The binder covers a mostly helical surface of its target, a probable Xanthomonas secretion apparatus protein from Pseudomonadota. Small and nonpolar side chains fill the middle of this patch, and charged ones lie around its edge. All structures here, and all effects on binding, are computed rather than measured.

Target sequence: MGTDIDIVSLLRQVLQEIGCADKMDDVVSPHLPLCINLRDGSEIRIDTSSDGVLFIAPMPSVTEEILAHASTLLARFLLRPPNPLFSPCRPVIVWYEDGLSLQAQLIADAQRMPEFRDALEYFFDETCALLHIVRD

Starting minibinder, 76 residues: SSFEERFERAVKEFVEALESIGGSIRAFLAFLAEAAGYGVDEERFAKLLSELVESLEKGEDPEEAMKRFFEALREQ

Predicted starting complex, target first:
Amino acid sequence: MGTDIDIVSLLRQVLQEIGCADKMDDVVSPHLPLCINLRDGSEIRIDTSSDGVLFIAPMPSVTEEILAHASTLLARFLLRPPNPLFSPCRPVIVWYEDGLSLQAQLIADAQRMPEFRDALEYFFDETCALLHIVRD
Amino acid sequence: SSFEERFERAVKEFVEALESIGGSIRAFLAFLAEAAGYGVDEERFAKLLSELVESLEKGEDPEEAMKRFFEALREQ
Repeated sequence: MGTDIDIVSLLRQVLQEIGCADKMDDVVSPHLPLCINLRDGSEIRIDTSSDGVLFIAPMPSVTEEILAHASTLLARFLLRPPNPLFSPCRPVIVWYEDGLSLQAQLIADAQRMPEFRDALEYFFDETCALLHIVRD
Repeated sequence: SSFEERFERAVKEFVEALESIGGSIRAFLAFLAEAAGYGVDEERFAKLLSELVESLEKGEDPEEAMKRFFEALREQ
């Protein structure tokens, strides 16, 4: 038996708790990606269309030249211990639309409070850390 | 610190060696993603990476040298 937990409701609850309820895009279906818009112009997407819940942070302005310059810091970032709320993607870096993206798959047991809040906060912190590495 | 200097040197030399055999930053990221999957200690990673760089610089077959790297990584 799979879980029928409503990710939209969990996300709305977290955003309300931190005072950011208006950062979520209008009217969201549980079958479409959710988008959270951040102050620095970046975004976090939550994709529930497959058999799991995938957090995605696209970074479309990051180029191969930028990544090559940051190779040592990227190595240290990627070698950090994985967060057990995510499996098998813990987060990982993938190539997305000719740019970098950070992706992490949430485990089923974390699709509840407080684990969902903890996972989202961690993914946000990882996104910010990676952005600092790849931006000047 | 002495360790940070060794780590930085190992990474930069590997990226250079990888580029010399036709690789790119994308290949480097794929390599890192695979290595991170084994739960690697940074000091051990740097040591094994330096050995891999030495093998590549001596002209050893990249496929064999990388196979040895990951075999050593798995022994943890």

In the starting model, binder helix 1 lays F7 across target T72, A75, R76 and L79, with E8 against T72 and V11 against S71. From binder helix 2, I25 covers target E64, L67 and A68, R26 pairs with E64 and leans on W95, F28 meets S71, and L32 rests on A75 and L78. The backbone of binder A36 hydrogen-bonds to R90, in a target loop. Binder helix 3 adds a salt bridge from E42 to target R76 and sets F45 against L79. This design is the initial running best, and every mutation is in the binder.

Once E8D/L32A is introduced, the predicted interaction with the target weakens sharply. The mutant has no reliable placement, so its contacts cannot be read. Both side chains get shorter, E8 where it meets target T72 and L32 where it covers A75 and L78. Alanine may leave that nonpolar spot underfilled, but the two effects cannot be separated.

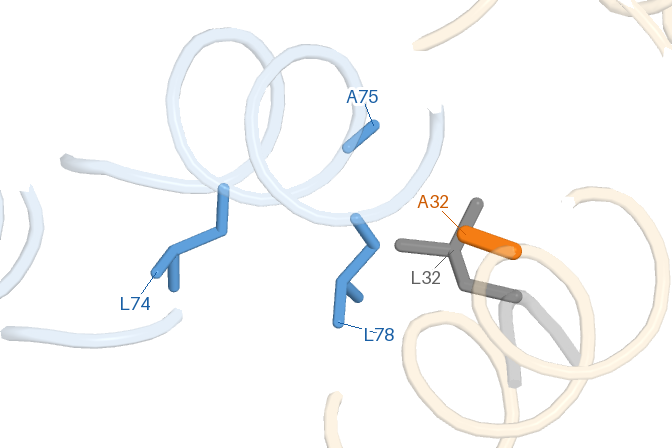
L32A beside target L74, A75 and L78, with the old side chain gray, the new one orange and target residues blue. These views use one predicted model apiece and draw its polar contacts as dashes; the discussion ignores those that don't recur across predictions.

Relative to the running best, F3D/V11H makes the modelled interaction much weaker, and the pose is again uncertain. Binder F3 only grazes target R76, whereas V11 sits directly against S71. A bulky, polar histidine may not fit where valine does, though exchanging an aromatic ring for a charge at position 3 could also disturb helix 1.

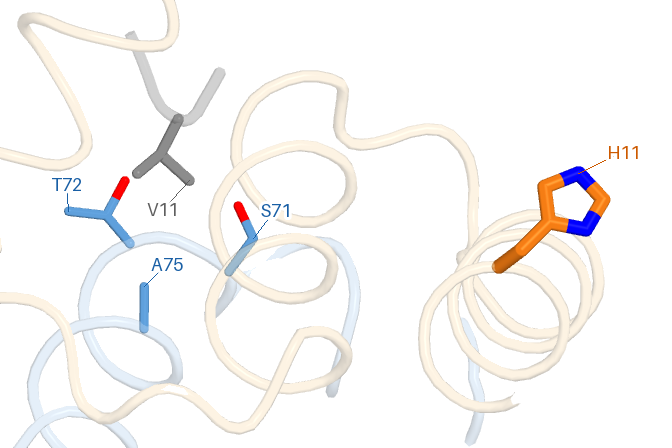
V11H laid onto the running best's pose, with target S71, T72 and A75.

Owing to F3Y/E42R, the complex is predicted to weaken greatly, with no dependable pose. F3Y adds just a hydroxyl at the fringe of the interface. E42R puts a positive charge in place of the salt-bridge partner of target R76, so repulsion is the likelier explanation, although the mutation is not tested alone.

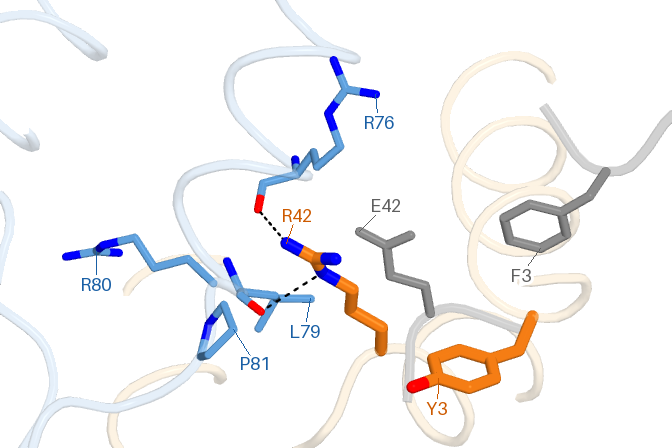
E42R and F3Y with target R76, L79, R80 and P81.

In the E4D/G37D mutant, computed recognition of the target is better. Binder E4 and G37 hardly reach target R76 and R90, respectively, but each new aspartate forms a salt bridge with its arginine. Binder L29 also picks up target L74. Acidic side chains seem to suit these positively charged edges, and the mutant becomes the running best.

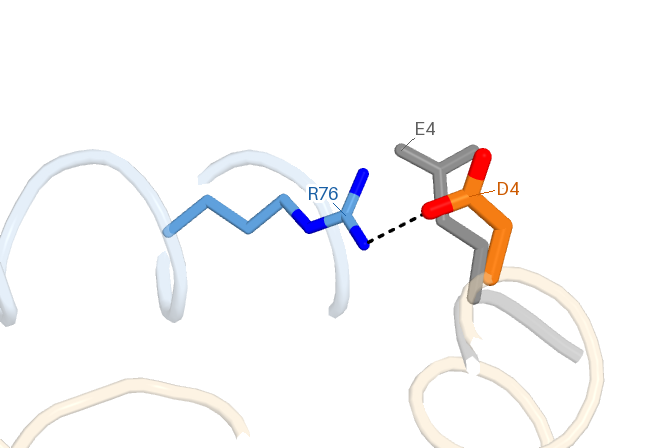
E4D with target R76.

Once R26V/F45V is introduced, the predicted interaction persists essentially unaltered. V26 keeps target W95 but gives up E64 and the salt bridge, and V45 still reaches L79. Binder L29 gains target L78, while F7 loses T72 and both V11 and F28 lose S71. The contacts do not explain why these losses cost so little, but the bridge to E64 looks dispensable here. The running best stays.

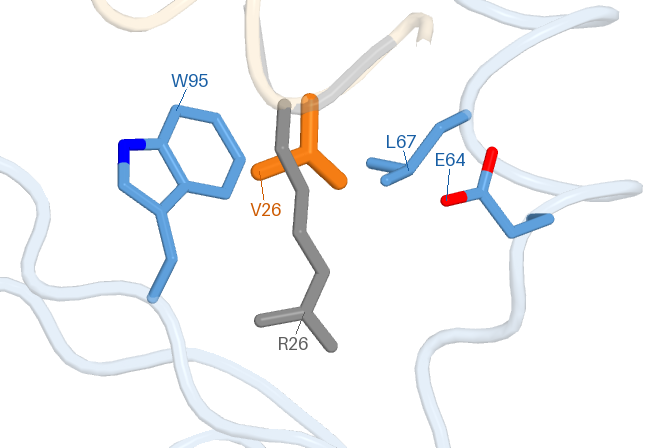
R26V with target E64, L67 and W95.

Relative to the running best, L32I/A36V makes the expected interaction weaker. I32 meets target A75 and L78 just as leucine does. V36 keeps L79 and lies against R90, but the backbone hydrogen bond to that arginine disappears. A branched side chain may crowd this end of helix 2, though isoleucine's different shape could also contribute. Neither mutation is kept.

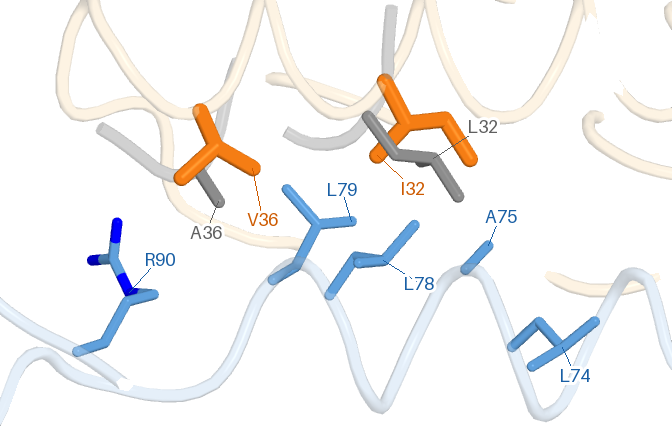
A36V and L32I with target L74, A75, L78, L79 and R90.

Owing to F7H/L29G, the modelled complex weakens severely and has no trustworthy pose. Binder F7 spans target T72, A75, R76 and L79, a surface that the smaller, more polar histidine probably covers poorly. Glycine removes the side chain with which L29 touches target L74 and W95, and its flexibility may loosen helix 2.

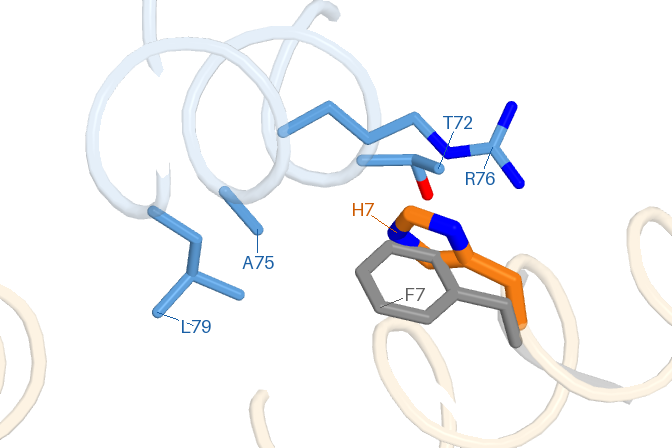
F7H laid onto the running best's pose, with target T72, A75, R76 and L79.

In the A27D/L32V mutant, predicted recognition improves. V32 holds target A75 and L78 and adds L79. Binder F28 trades target S71 for A75 and L29 gains L67 and L78, while I25 lets go of E64 and R26 of W95. A compact nonpolar side chain may let helix 2 settle differently. Position 27 has no lasting target contact before or after, but an indirect effect remains possible. Both mutations pass into the running best.

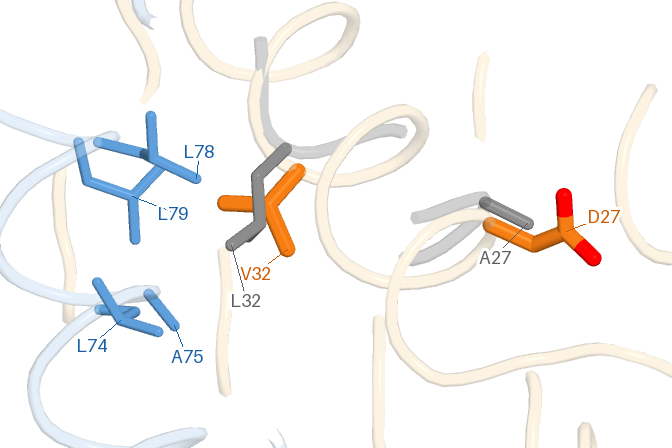
L32V and A27D with target L74, A75, L78 and L79.

Once A36L/E42K is introduced, the computed interaction weakens greatly. L36 retains the backbone hydrogen bond to target R90 and adds L78 to its contact with L79. K42 keeps L79 but loses R76 and the salt bridge. Binder E8 now bridges to R76 and V11 gains A75, while F7 slips off T72, R26 packs less against E64 and V32 leaves A75. As with E42R, a positive charge near target R76 is a plausible cause, though leucine's bulk may share in it.

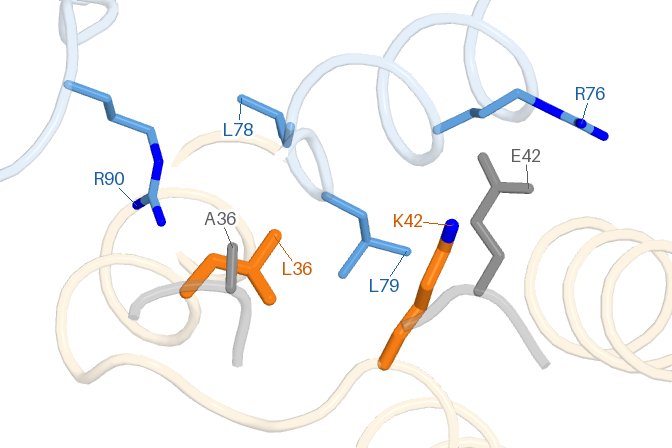
A36L and E42K with target R76, L78, L79 and R90.

Relative to the running best, V32P/E42Q makes the predicted interaction far weaker, leaving the binder's placement in doubt. Proline lacks the backbone NH that a helix needs, and here it replaces the residue covering target A75, L78 and L79. Glutamine has glutamate's shape but no charge to pair with target R76. Either could account for the result.

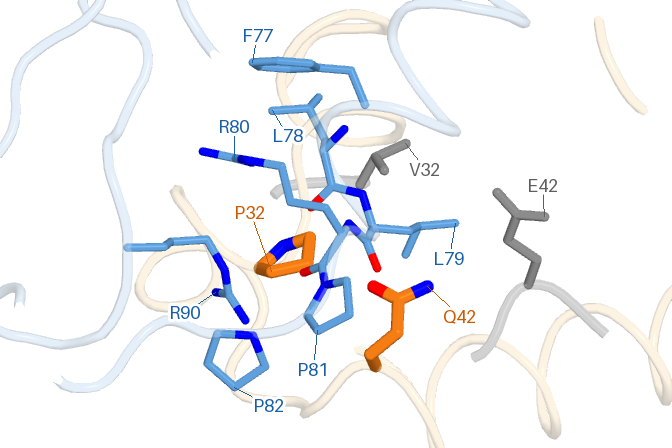
V32P and E42Q laid onto the running best's pose, with target F77, L78, L79, R80, P81, P82 and R90.

Owing to D4E/A17I, the complex is expected to stay about as strong as before. Glutamate keeps the salt bridge to target R76, position 17 remains off the interface, and binder E42 merely packs less against R76. Either acid appears to serve at position 4, which hints that G37D supplied more of the earlier gain. The running best retains D4 and A17.

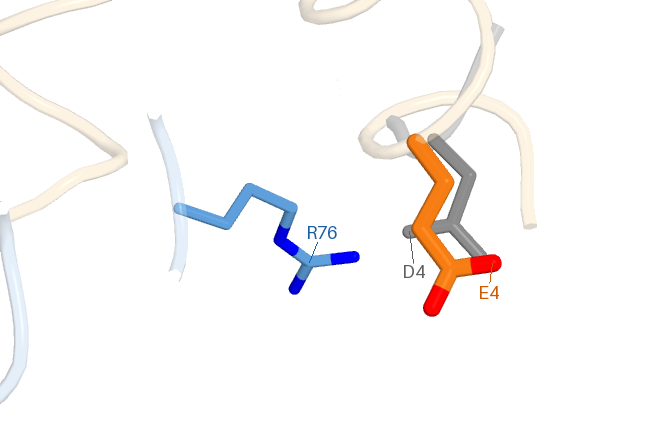
D4E with target R76.

In the L29A/V40A mutant, modelled recognition is better. Binder L29 lies against target L67, L74, L78 and W95, whereas alanine only brushes L74, L78 and W95. Meanwhile binder I25 extends its contacts to target E64, S71 and L74. Loop position 40 stays at the fringe of target L79. Trimming position 29 may give I25 room to seat more fully, and alanine, unlike glycine, favors a helix. The credit cannot be divided, and both mutations join the running best.

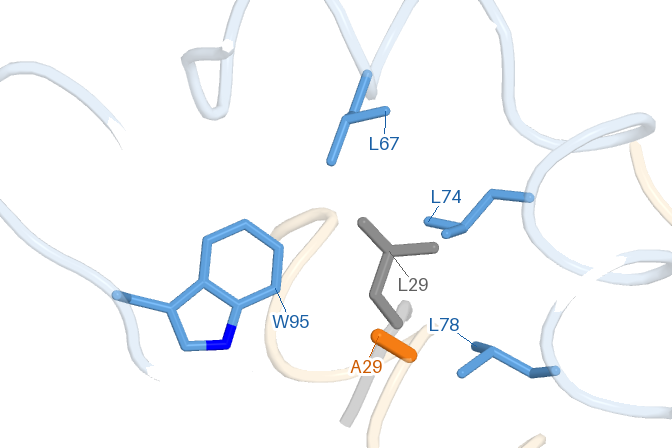
L29A with target L67, L74, L78 and W95.

Once I25W/R26W is introduced, the predicted interaction weakens markedly. W25 keeps target E64, L67, A68 and L74 and hydrogen-bonds to the L67 backbone, but loses S71. W26 lies on target I93 and W95 and abandons E64. Binder F28 also loses target A75, and A36 packs less against R90. Since R26V/F45V tolerates losing the E64 bridge, the likelier problem is that adjacent large rings unseat helix 2.

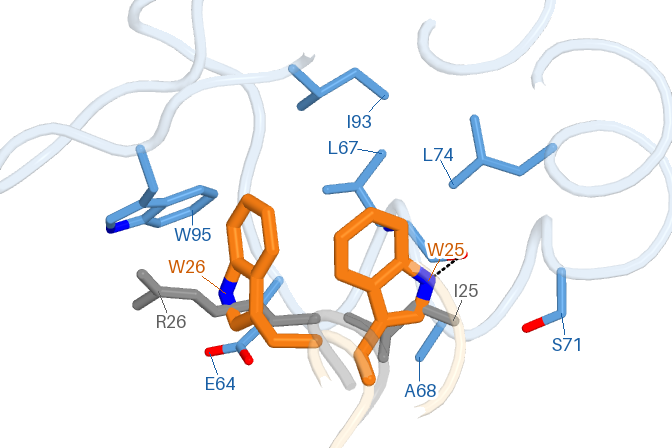
I25W and R26W with target E64, L67, A68, S71, L74, I93 and W95.

Relative to the running best, R26N/F28W makes the computed interaction weaker. N26 replaces the salt bridge with hydrogen bonds to target E64 and W95. W28 keeps S71 and A75 and hydrogen-bonds to the S71 backbone. However, binder F7 loses target A75 and L79, and E8 loses T72, which V11 picks up. The larger ring may displace helix 1, at a cost the new hydrogen bonds do not repay.

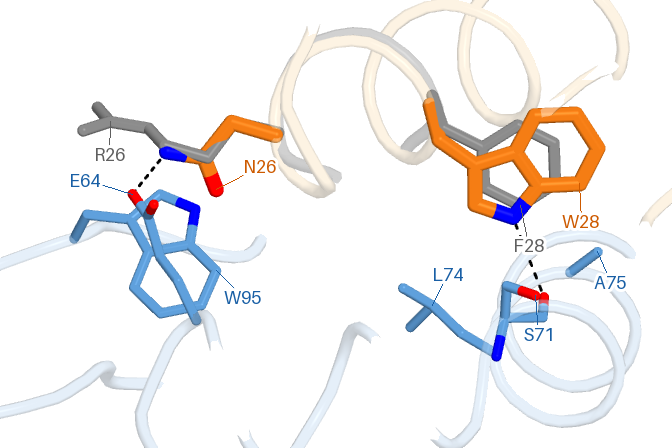
R26N and F28W with target E64, S71, L74, A75 and W95.

Owing to F7Y/A36E, the complex is predicted to weaken. Y7 keeps target T72 and R76 but leaves A75 and L79, perhaps because its hydroxyl suits that nonpolar surface poorly. E36 touches L79 and forms a salt bridge to R90, but the backbone hydrogen bond and binder D37's bridge both vanish, so the arginine seems only to change partners. Binder V11 gains target T72, and E42 loses L79.

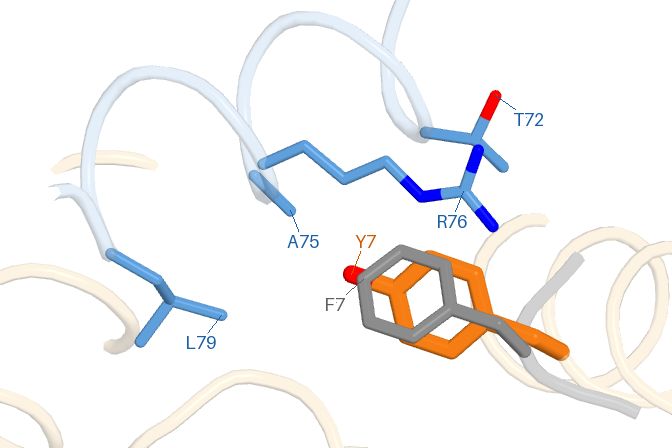
F7Y with target T72, A75, R76 and L79.

In the F28Y/S50A mutant, expected recognition is about the same. Y28 stays on target S71, hydrogen-bonds to its backbone and exchanges A75 for L74, while binder I25 loses S71. Position 50, in helix 3, has no sustained target contact. The gains and losses apparently balance, and the running best is unchanged.

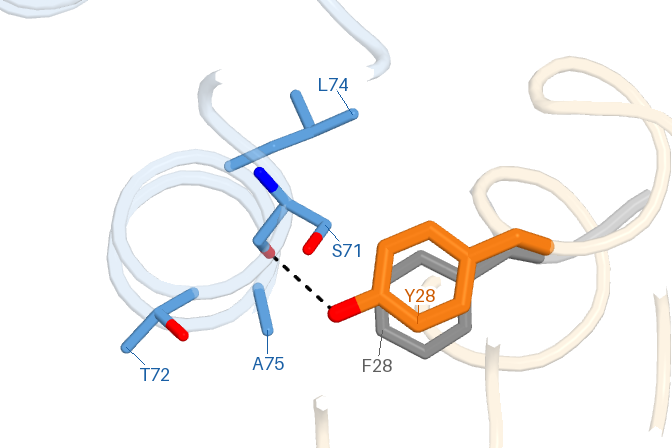
F28Y with target S71, T72, L74 and A75.

Once E8I/K12R is introduced, the modelled interaction persists much as before. I8 only skims target T72, where glutamate rests against it, and R12 loses even lysine's slight touch there. These contacts seem to matter little, which points toward L32A as the main liability in E8D/L32A. Neither mutation is kept.

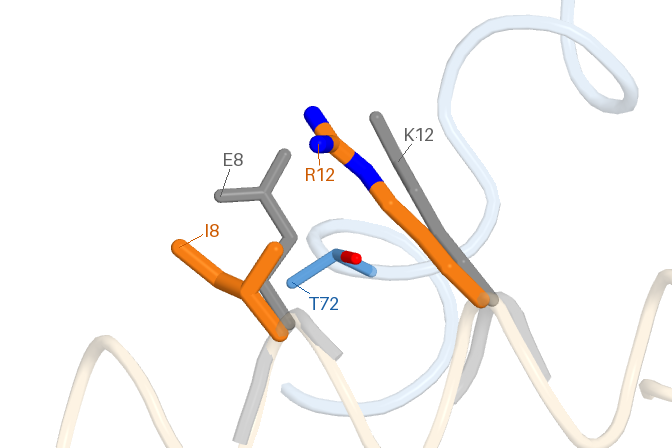
E8I and K12R with target T72.

The best design overall carries E4D/A27D/L29A/L32V/G37D/V40A. It is predicted to bind far better than the start, with a confidently modelled interface.

Final sequence: SSFDERFERAVKEFVEALESIGGSIRDFAAFVAEAADYGADEERFAKLLSELVESLEKGEDPEEAMKRFFEALREQ

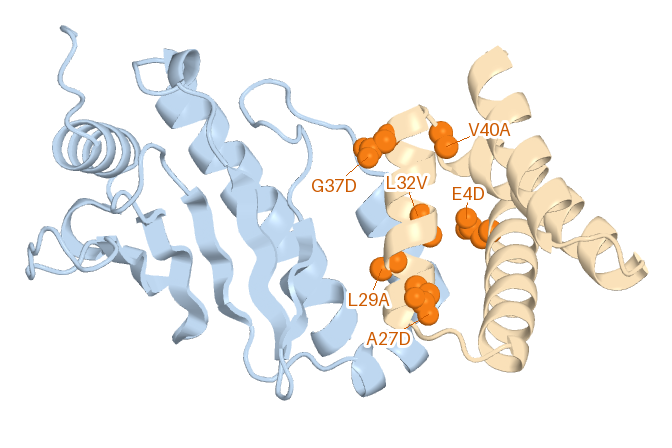
The final complex, with the target pale blue, the binder pale orange and side chains that differ from the start as orange spheres.

Because mutations come in pairs, the preferences at single positions are inferences. The predictions favor close nonpolar packing along the target helix. Binder F7 covers target T72, A75, R76 and L79, V11 meets S71, and I25 spreads over E64, L67, A68, S71 and L74. Phenylalanine or tyrosine fits at position 28, against S71. A compact valine at 32 suits A75, L78 and L79, and alanine at 29 appears to leave useful room for I25.

At the edges, the predictions favor acids facing the target's arginines: E42 and either acid at position 4 for R76, and D37 for R90, with a small A36 offering its backbone to R90. Binder positions 8, 12, 26 and 45 tolerate at least some replacement. The changes to avoid, as computed, are removing or reversing the charge at 42, enlarging 36, placing polar rings at 7 or 11, crowding helix 2 with tryptophans, cutting 32 down to alanine, and putting glycine at 29 or proline at 32.